# Mutating a helical minibinder against an ADF-H domain

A valine on an exposed target helix sat at the heart of this site, with side chains from both binder helices gathered around it. The target was an ADF-H domain-containing protein from Chlorarachniophyceae, and the binder was a 68-residue miniprotein. The structures here were all modeled, so read every effect on binding as a prediction.

Target sequence: MSVAATANQDTKKLFKRVKLRGKKKLDWAIFKIDKKTKEIVPDLTSEDEKEKKGIDGLVKNLNDLQPRYAVFDYEFKTKDGRLTSKLYFIGFTPENANQVDRVVYAQALKPFRDSLHGIFPASFSEKNEILKQFGGTPEPEDDEDEDEDFD

Starting binder: SLEEMEKIVEVLSVIVWILLDRMDEMDEEDKKIANKLFDIMLKIFEAYNRIADEEEEEEEEEEEEEEQ

Backbone model:
Amino acid sequence: MSVAATANQDTKKLFKRVKLRGKKKLDWAIFKIDKKTKEIVPDLTSEDEKEKKGIDGLVKNLNDLQPRYAVFDYEFKTKDGRLTSKLYFIGFTPENANQVDRVVYAQALKPFRDSLHGIFPASFSEKNEILKQFGGTPEPEDDEDEDEDFD
Amino acid sequence: SLEEMEKIVEVLSVIVWILLDRMDEMDEEDKKIANKLFDIMLKIFEAYNRIADEEEEEEEEEEEEEEQ
């Protein structure tokens, strides 16, 4: 009864690098499913030399034709000004991805997230939803003079 | 219940891989049936994931960090 794609060792190591503090800490990591091996494997991390920043860097590396998983350490300030963070599991399942990929990623989502301790769920079908949730900068324009100030 | 849905999802997950392995050998009528099953399974997986995320987010935030 082995059912869903499972994380390989490299994926588990990258998760720890996002979760734990230390010299090798990552802001985020993106993972994909290898359908031939039935494994969840690394895709990209925030160590990309030019785009390490927060949620904007993560979203720039997502493709609207491909589902992906990601782990993101969301840093924010509490009401009293202290810096803190929450670790989020991001399931990105764009509607324009092919049917098989959508099924394969939907099936593995919960088992994969459950294998990662101390993480909050977040699921999205559009990049702008991710940016809104985590305070990123939307691109492109559907709002420079959107419904607020069109005159 | 969530537990009953989980058992269903486990069975469907096995079926997903069986169908994927056999797609190239199917005739057109069998492929049409398989595509309908994929559509149905996708909806079931998405519903299960949404419900489980809502419940687990509340419970796991309160307990998991300290009790494991």

That valine was target V103, contacted by binder V16, F38, L42 and F45. Binder W17 hydrogen-bonded to target Q107 and the backbone of V3, while binder D53 and E56 paired with target R113. Each round mutated the reference, meaning the best design so far.

## Round 1: E65I

Binder E65, in the acidic end of helix 2, had no stable contact with the target. Placed in the reference, E65I left predicted binding about where it was. Isoleucine found no partner either, so its hydrophobic surface presumably went unused.

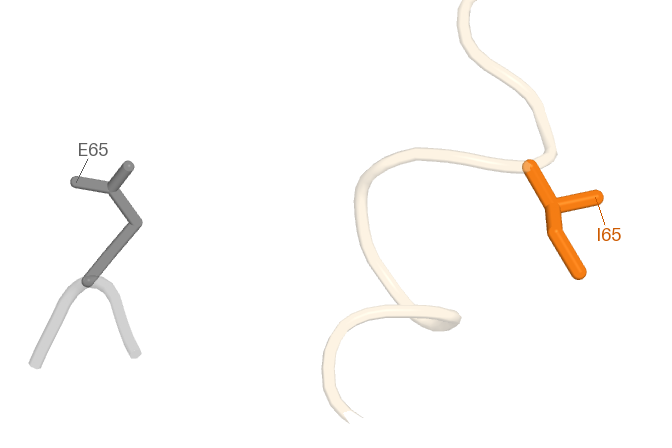
E65I, with the old binder overlaid on the new pose and no target residue near enough to draw; close-ups show old side chains gray, new ones orange and target residues blue. These views use one predicted model apiece and draw its polar contacts as dashes; a bond that most other predictions lack is treated as absent in the text.

## Round 2: E61N

Binder E61, a turn earlier, also lacked a lasting partner. Predicted affinity after E61N was essentially unchanged. The neutral asparagine stayed unengaged, suggesting that this charge mattered little.

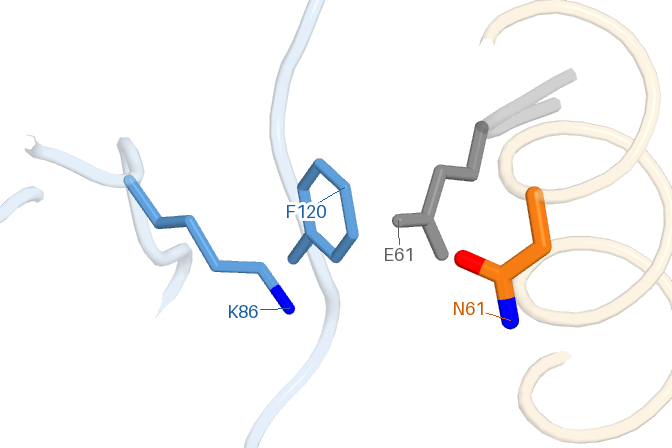
E61N with target K86 and F120.

## Round 3: E57I

Binder E57, on helix 2, only grazed target P121. E57I made the binder no different in predicted binding. Isoleucine held no contact, while neighboring E56 settled against P121, perhaps offsetting the small loss.

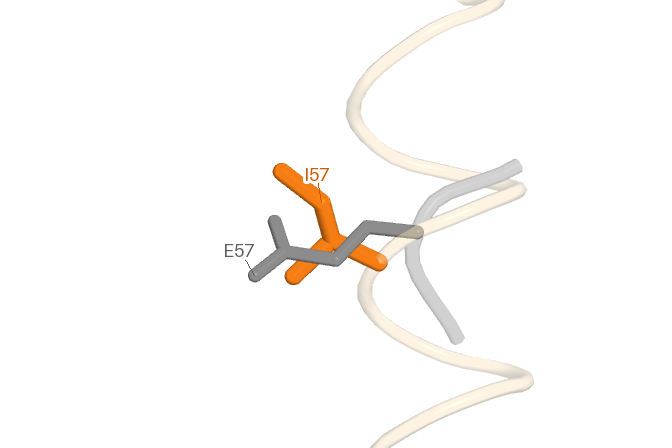
E57I, with the old binder overlaid on the new pose and no target residue within drawing range.

## Round 4: E46Q

Midway along helix 2, binder E46 brushed target R102 and A106. With E46Q in place, the modeled binder plausibly bound about the same. Glutamine kept both light contacts, and this reference apparently had no firm charge pair there to lose.

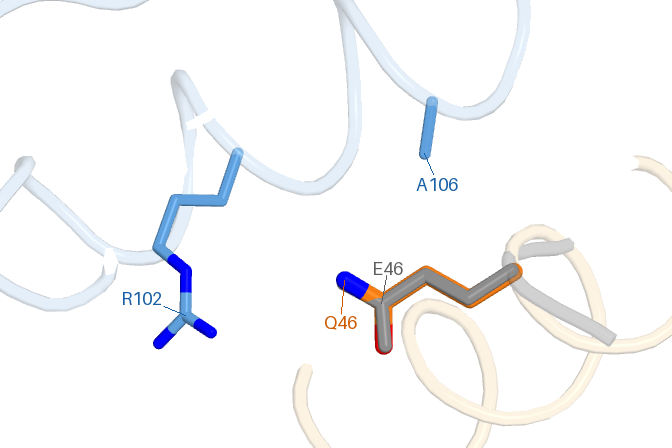
E46Q with target R102 and A106.

## Round 5: N35L

Binder N35, early in helix 2, hydrogen-bonded to target Q99 through the backbone. For the N35L variant, computed affinity held steady. Leucine retained that bond and added packing against Q99, though covering a polar side chain probably offered little.

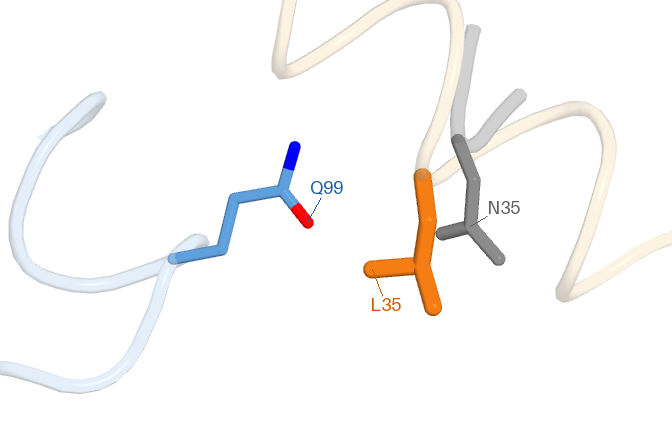
N35L with target Q99.

## Round 6: N35M

Next, the same asparagine, with its backbone bond to Q99, became methionine. Under N35M, predicted affinity did not appreciably move. Methionine rested against Q99 without the hydrogen bond, so this edge position seemed tolerant of either arrangement.

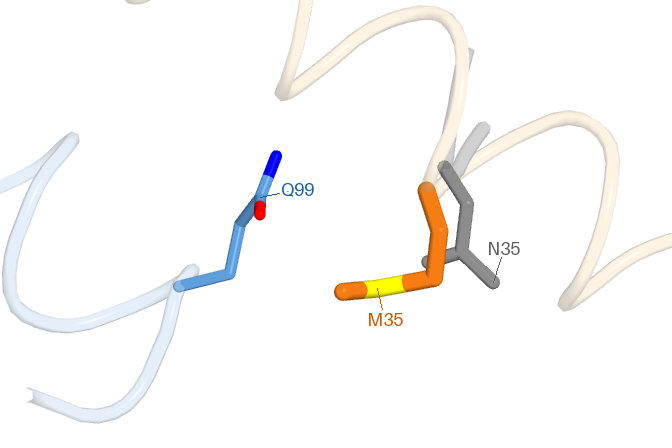
N35M with target Q99.

## Round 7: E65G

Binder E65, still without a target partner, was changed to glycine. This left modeled binding roughly where it had been. Glycine made no contact, and although it tends to loosen helices, fraying here may have been too remote to matter.

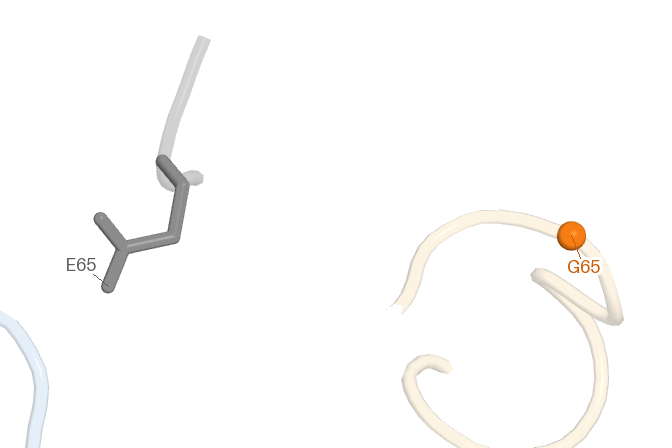
E65G, with the old binder overlaid on the new pose and no target residue close enough to show.

## Round 8: E57D

This mutation shortened binder E57, which lightly touched target P121, while keeping its charge. Expected affinity after E57D was about the same. Aspartate lost the contact, which was probably too faint to be missed.

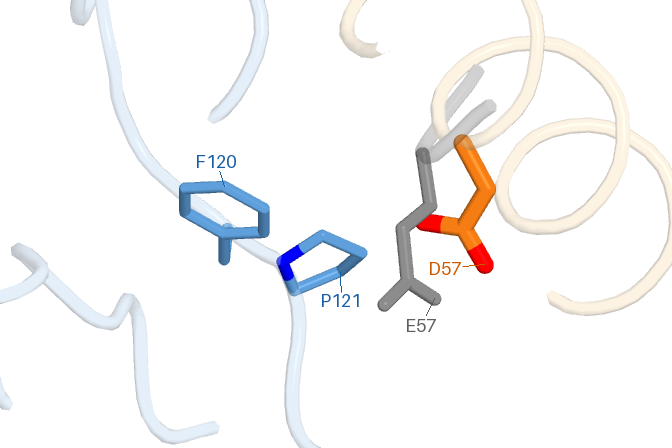
E57D with target F120 and P121.

## Round 9: E10L

On helix 1, binder E10 skimmed V3, in a loop near the target's N-terminus. E10L made no real difference to predicted binding. Leucine did pack against V3, but binder V14 and W17 already covered that residue, perhaps leaving little to gain. None of the mutations so far was kept.

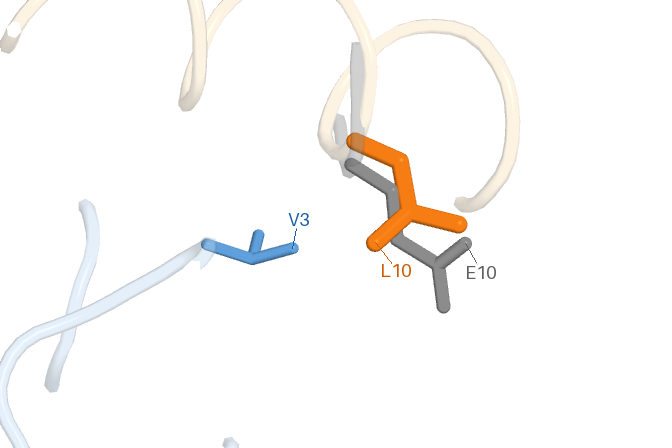
E10L with target V3.

## Round 10: V16F

Binder V16, on helix 1, leaned on target V103. With V16F in place, the binder was predicted to bind better, and this became the reference.

Phenylalanine reached both V103 and V104, and the larger ring likely buried more of this nonpolar patch. That apparently outweighed losing the binder's S13 backbone bond to Q107, its W17 contact with K35 and its F38 contact with V103.

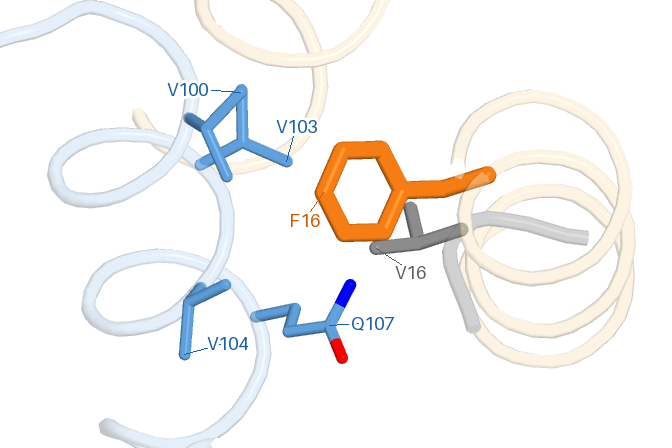
V16F with target V100, V103, V104 and Q107.

## Round 11: F16N

Binder F16, lying across target V103 and V104, was replaced with asparagine. For this variant, predicted affinity declined sharply, and F16 stayed.

Asparagine left the valines to pack against and hydrogen-bond with Q107. Binder W17 lost its V104 contact and its bond to Q107, though it gained target A5. Binder S13 regained its backbone bond, and D21 paired with target K38. The added polar contacts seemingly could not replace hydrophobic burial, consistent with phenylalanine doing best here, then valine, then asparagine.

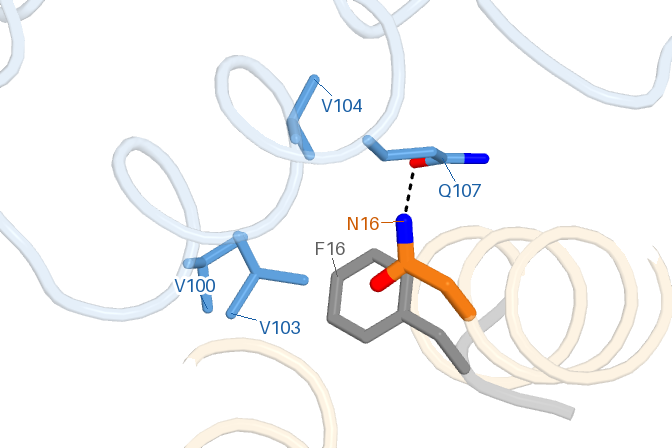
F16N with target V100, V103, V104 and Q107.

## Round 12: D53N

Binder D53, on helix 2, formed a salt bridge with target R113 and touched P121. Under D53N, computed affinity hardly moved, and aspartate was retained. Asparagine gave up P121 but hydrogen-bonded to R113, so a neutral polar partner appeared sufficient.

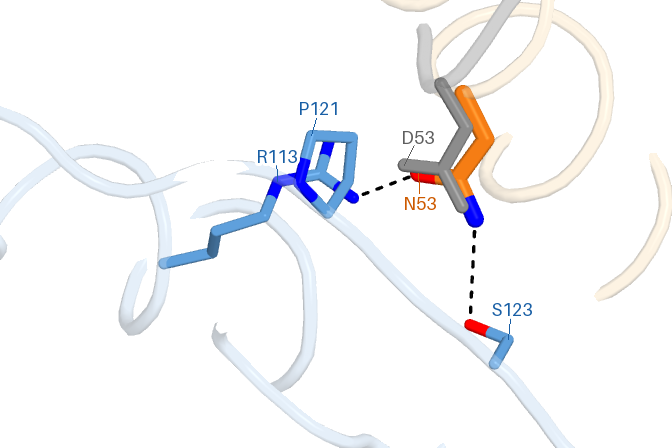
D53N with target R113, P121 and S123.

## Round 13: F45V

Binder F45, on helix 2, covered target V103, A106 and Q107. Placed in the reference, F45V left predicted binding about level and was not adopted. Valine kept A106 and Q107 but lost V103, while binder F16 picked up Q107. With F16 and L42 still on V103, this ring may have been dispensable.

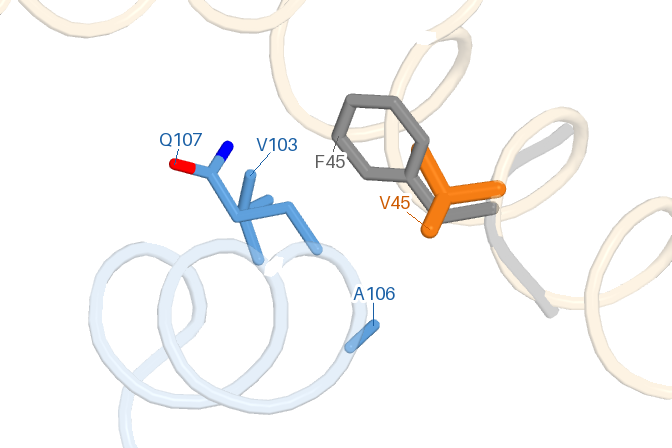
F45V with target V103, A106 and Q107.

## Round 14: E56D

In the current reference, binder E56 on helix 2 rested on target P121 and sat near the like-charged D114. Predicted affinity after E56D improved, and the mutation was carried forward.

Aspartate formed salt bridges with K110 and R113, although D114 remained close. The shorter side chain probably placed its carboxylate better between the two positive groups. Nearby, binder D53 gained a hydrogen bond to S123, E57 packed on P121 and E60 reached G118, so the benefit may have been spread along the helix.

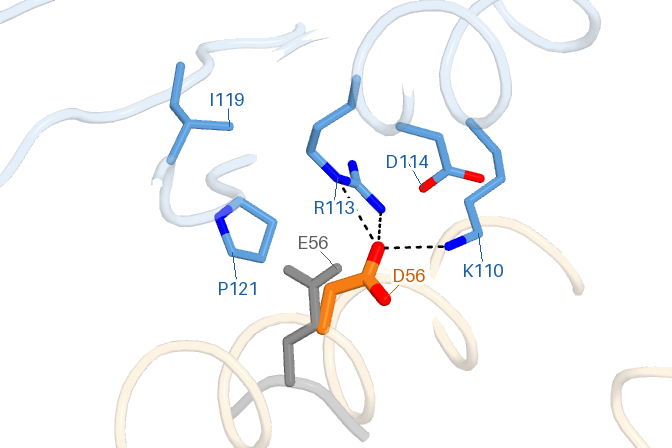
E56D with target K110, R113, D114, I119 and P121.

## Round 15: S13T

Binder S13, on helix 1, now made only glancing contact with target V3 and Q107. S13T made the binder neither better nor worse in predicted binding, so serine stayed. Threonine packed against both residues and binder D21 paired with K38, but W17 lost its hydrogen bond to Q107. These changes may have canceled out.

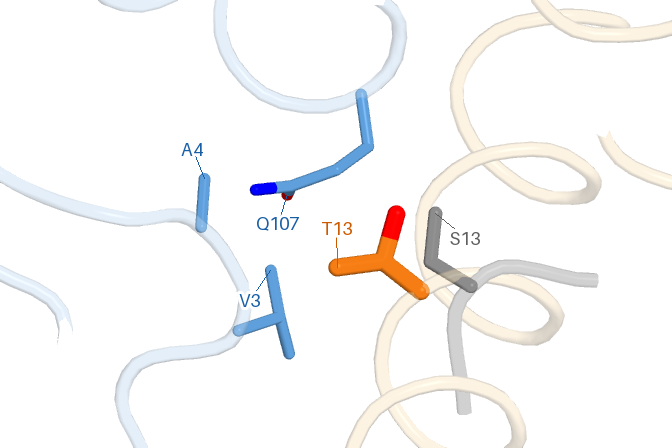
S13T with target V3, A4 and Q107.

## Round 16: E57D

E57D was tried again, now in a reference where binder E57 sat against target P121. With it in place, the modeled binder bound worse, and glutamate was kept.

Aspartate had no stable contact. Also lost were the salt bridges from binder E46 to R102 and D56 to K110, and the bond from D53 to S123. Unlike in round 8, glutamate's extra reach probably now helped seat the helix, so the same mutation had more to disrupt.

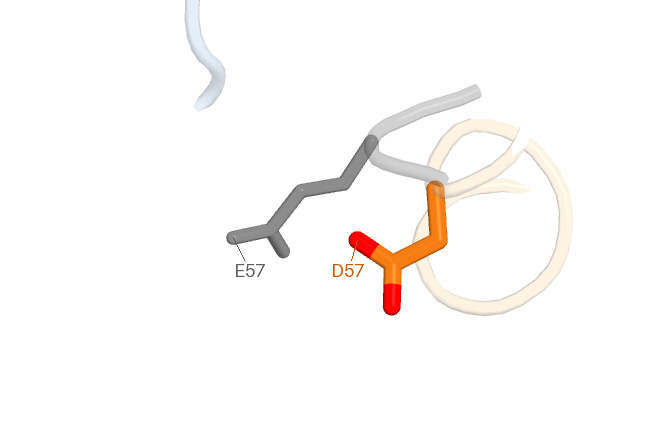
E57D, with the old binder overlaid on the new pose and no target residue near enough to appear.

## Round 17: E60M

Late in helix 2, binder E60 lay against target G118, I119 and F120. For the E60M variant, predicted affinity improved, and the mutation was kept.

Methionine touched the same residues, while binder W17 added packing against Q107. A flexible nonpolar chain likely suited this hydrophobic surface better than a carboxylate, which is costly to pull away from water.

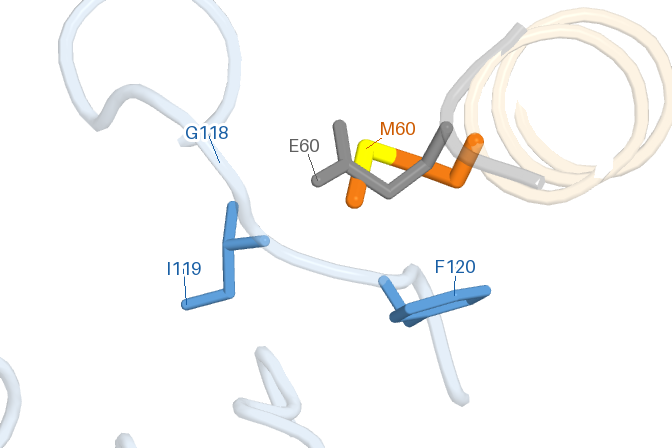
E60M with target G118, I119 and F120.

## The resulting design

The best design combined V16F, E56D and E60M. It was predicted to bind far better than the starting binder, with a confidently modeled interface.

Final binder: SLEEMEKIVEVLSVIFWILLDRMDEMDEEDKKIANKLFDIMLKIFEAYNRIADEEDEEEMEEEEEEEQ

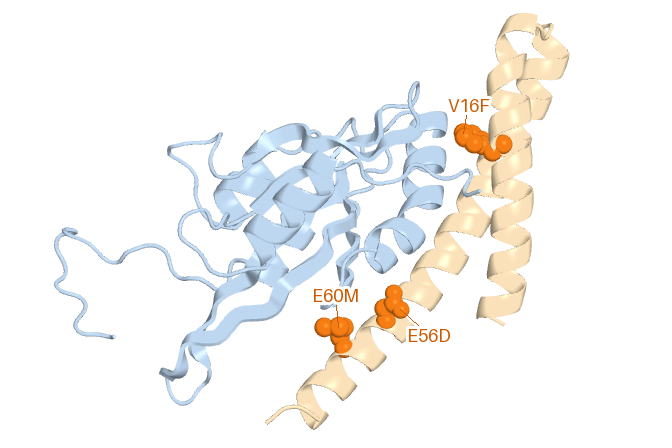
The final complex, with the target pale blue, the binder pale orange and side chains that differ from the start as orange spheres.

## What this target wants

The predictions favored a large hydrophobic side chain at binder position 16, over target V103 and V104. Binder W17, L20, F38 and L42 lined the surrounding interface but were never varied, while position 45 tolerated a smaller hydrophobe.

Farther along, the models favored aspartate at 56 for target K110 and R113, glutamate beside it at 57 for P121, and methionine at 60 for G118 through F120. Position 53 accepted either an acid or an amide facing R113.

They argued against a small polar residue at 16, and against shortening 57 once it engaged the target. The mutations tried at 10, 13, 35, 46, 61 and 65 brought no predicted gain, even where they added contacts.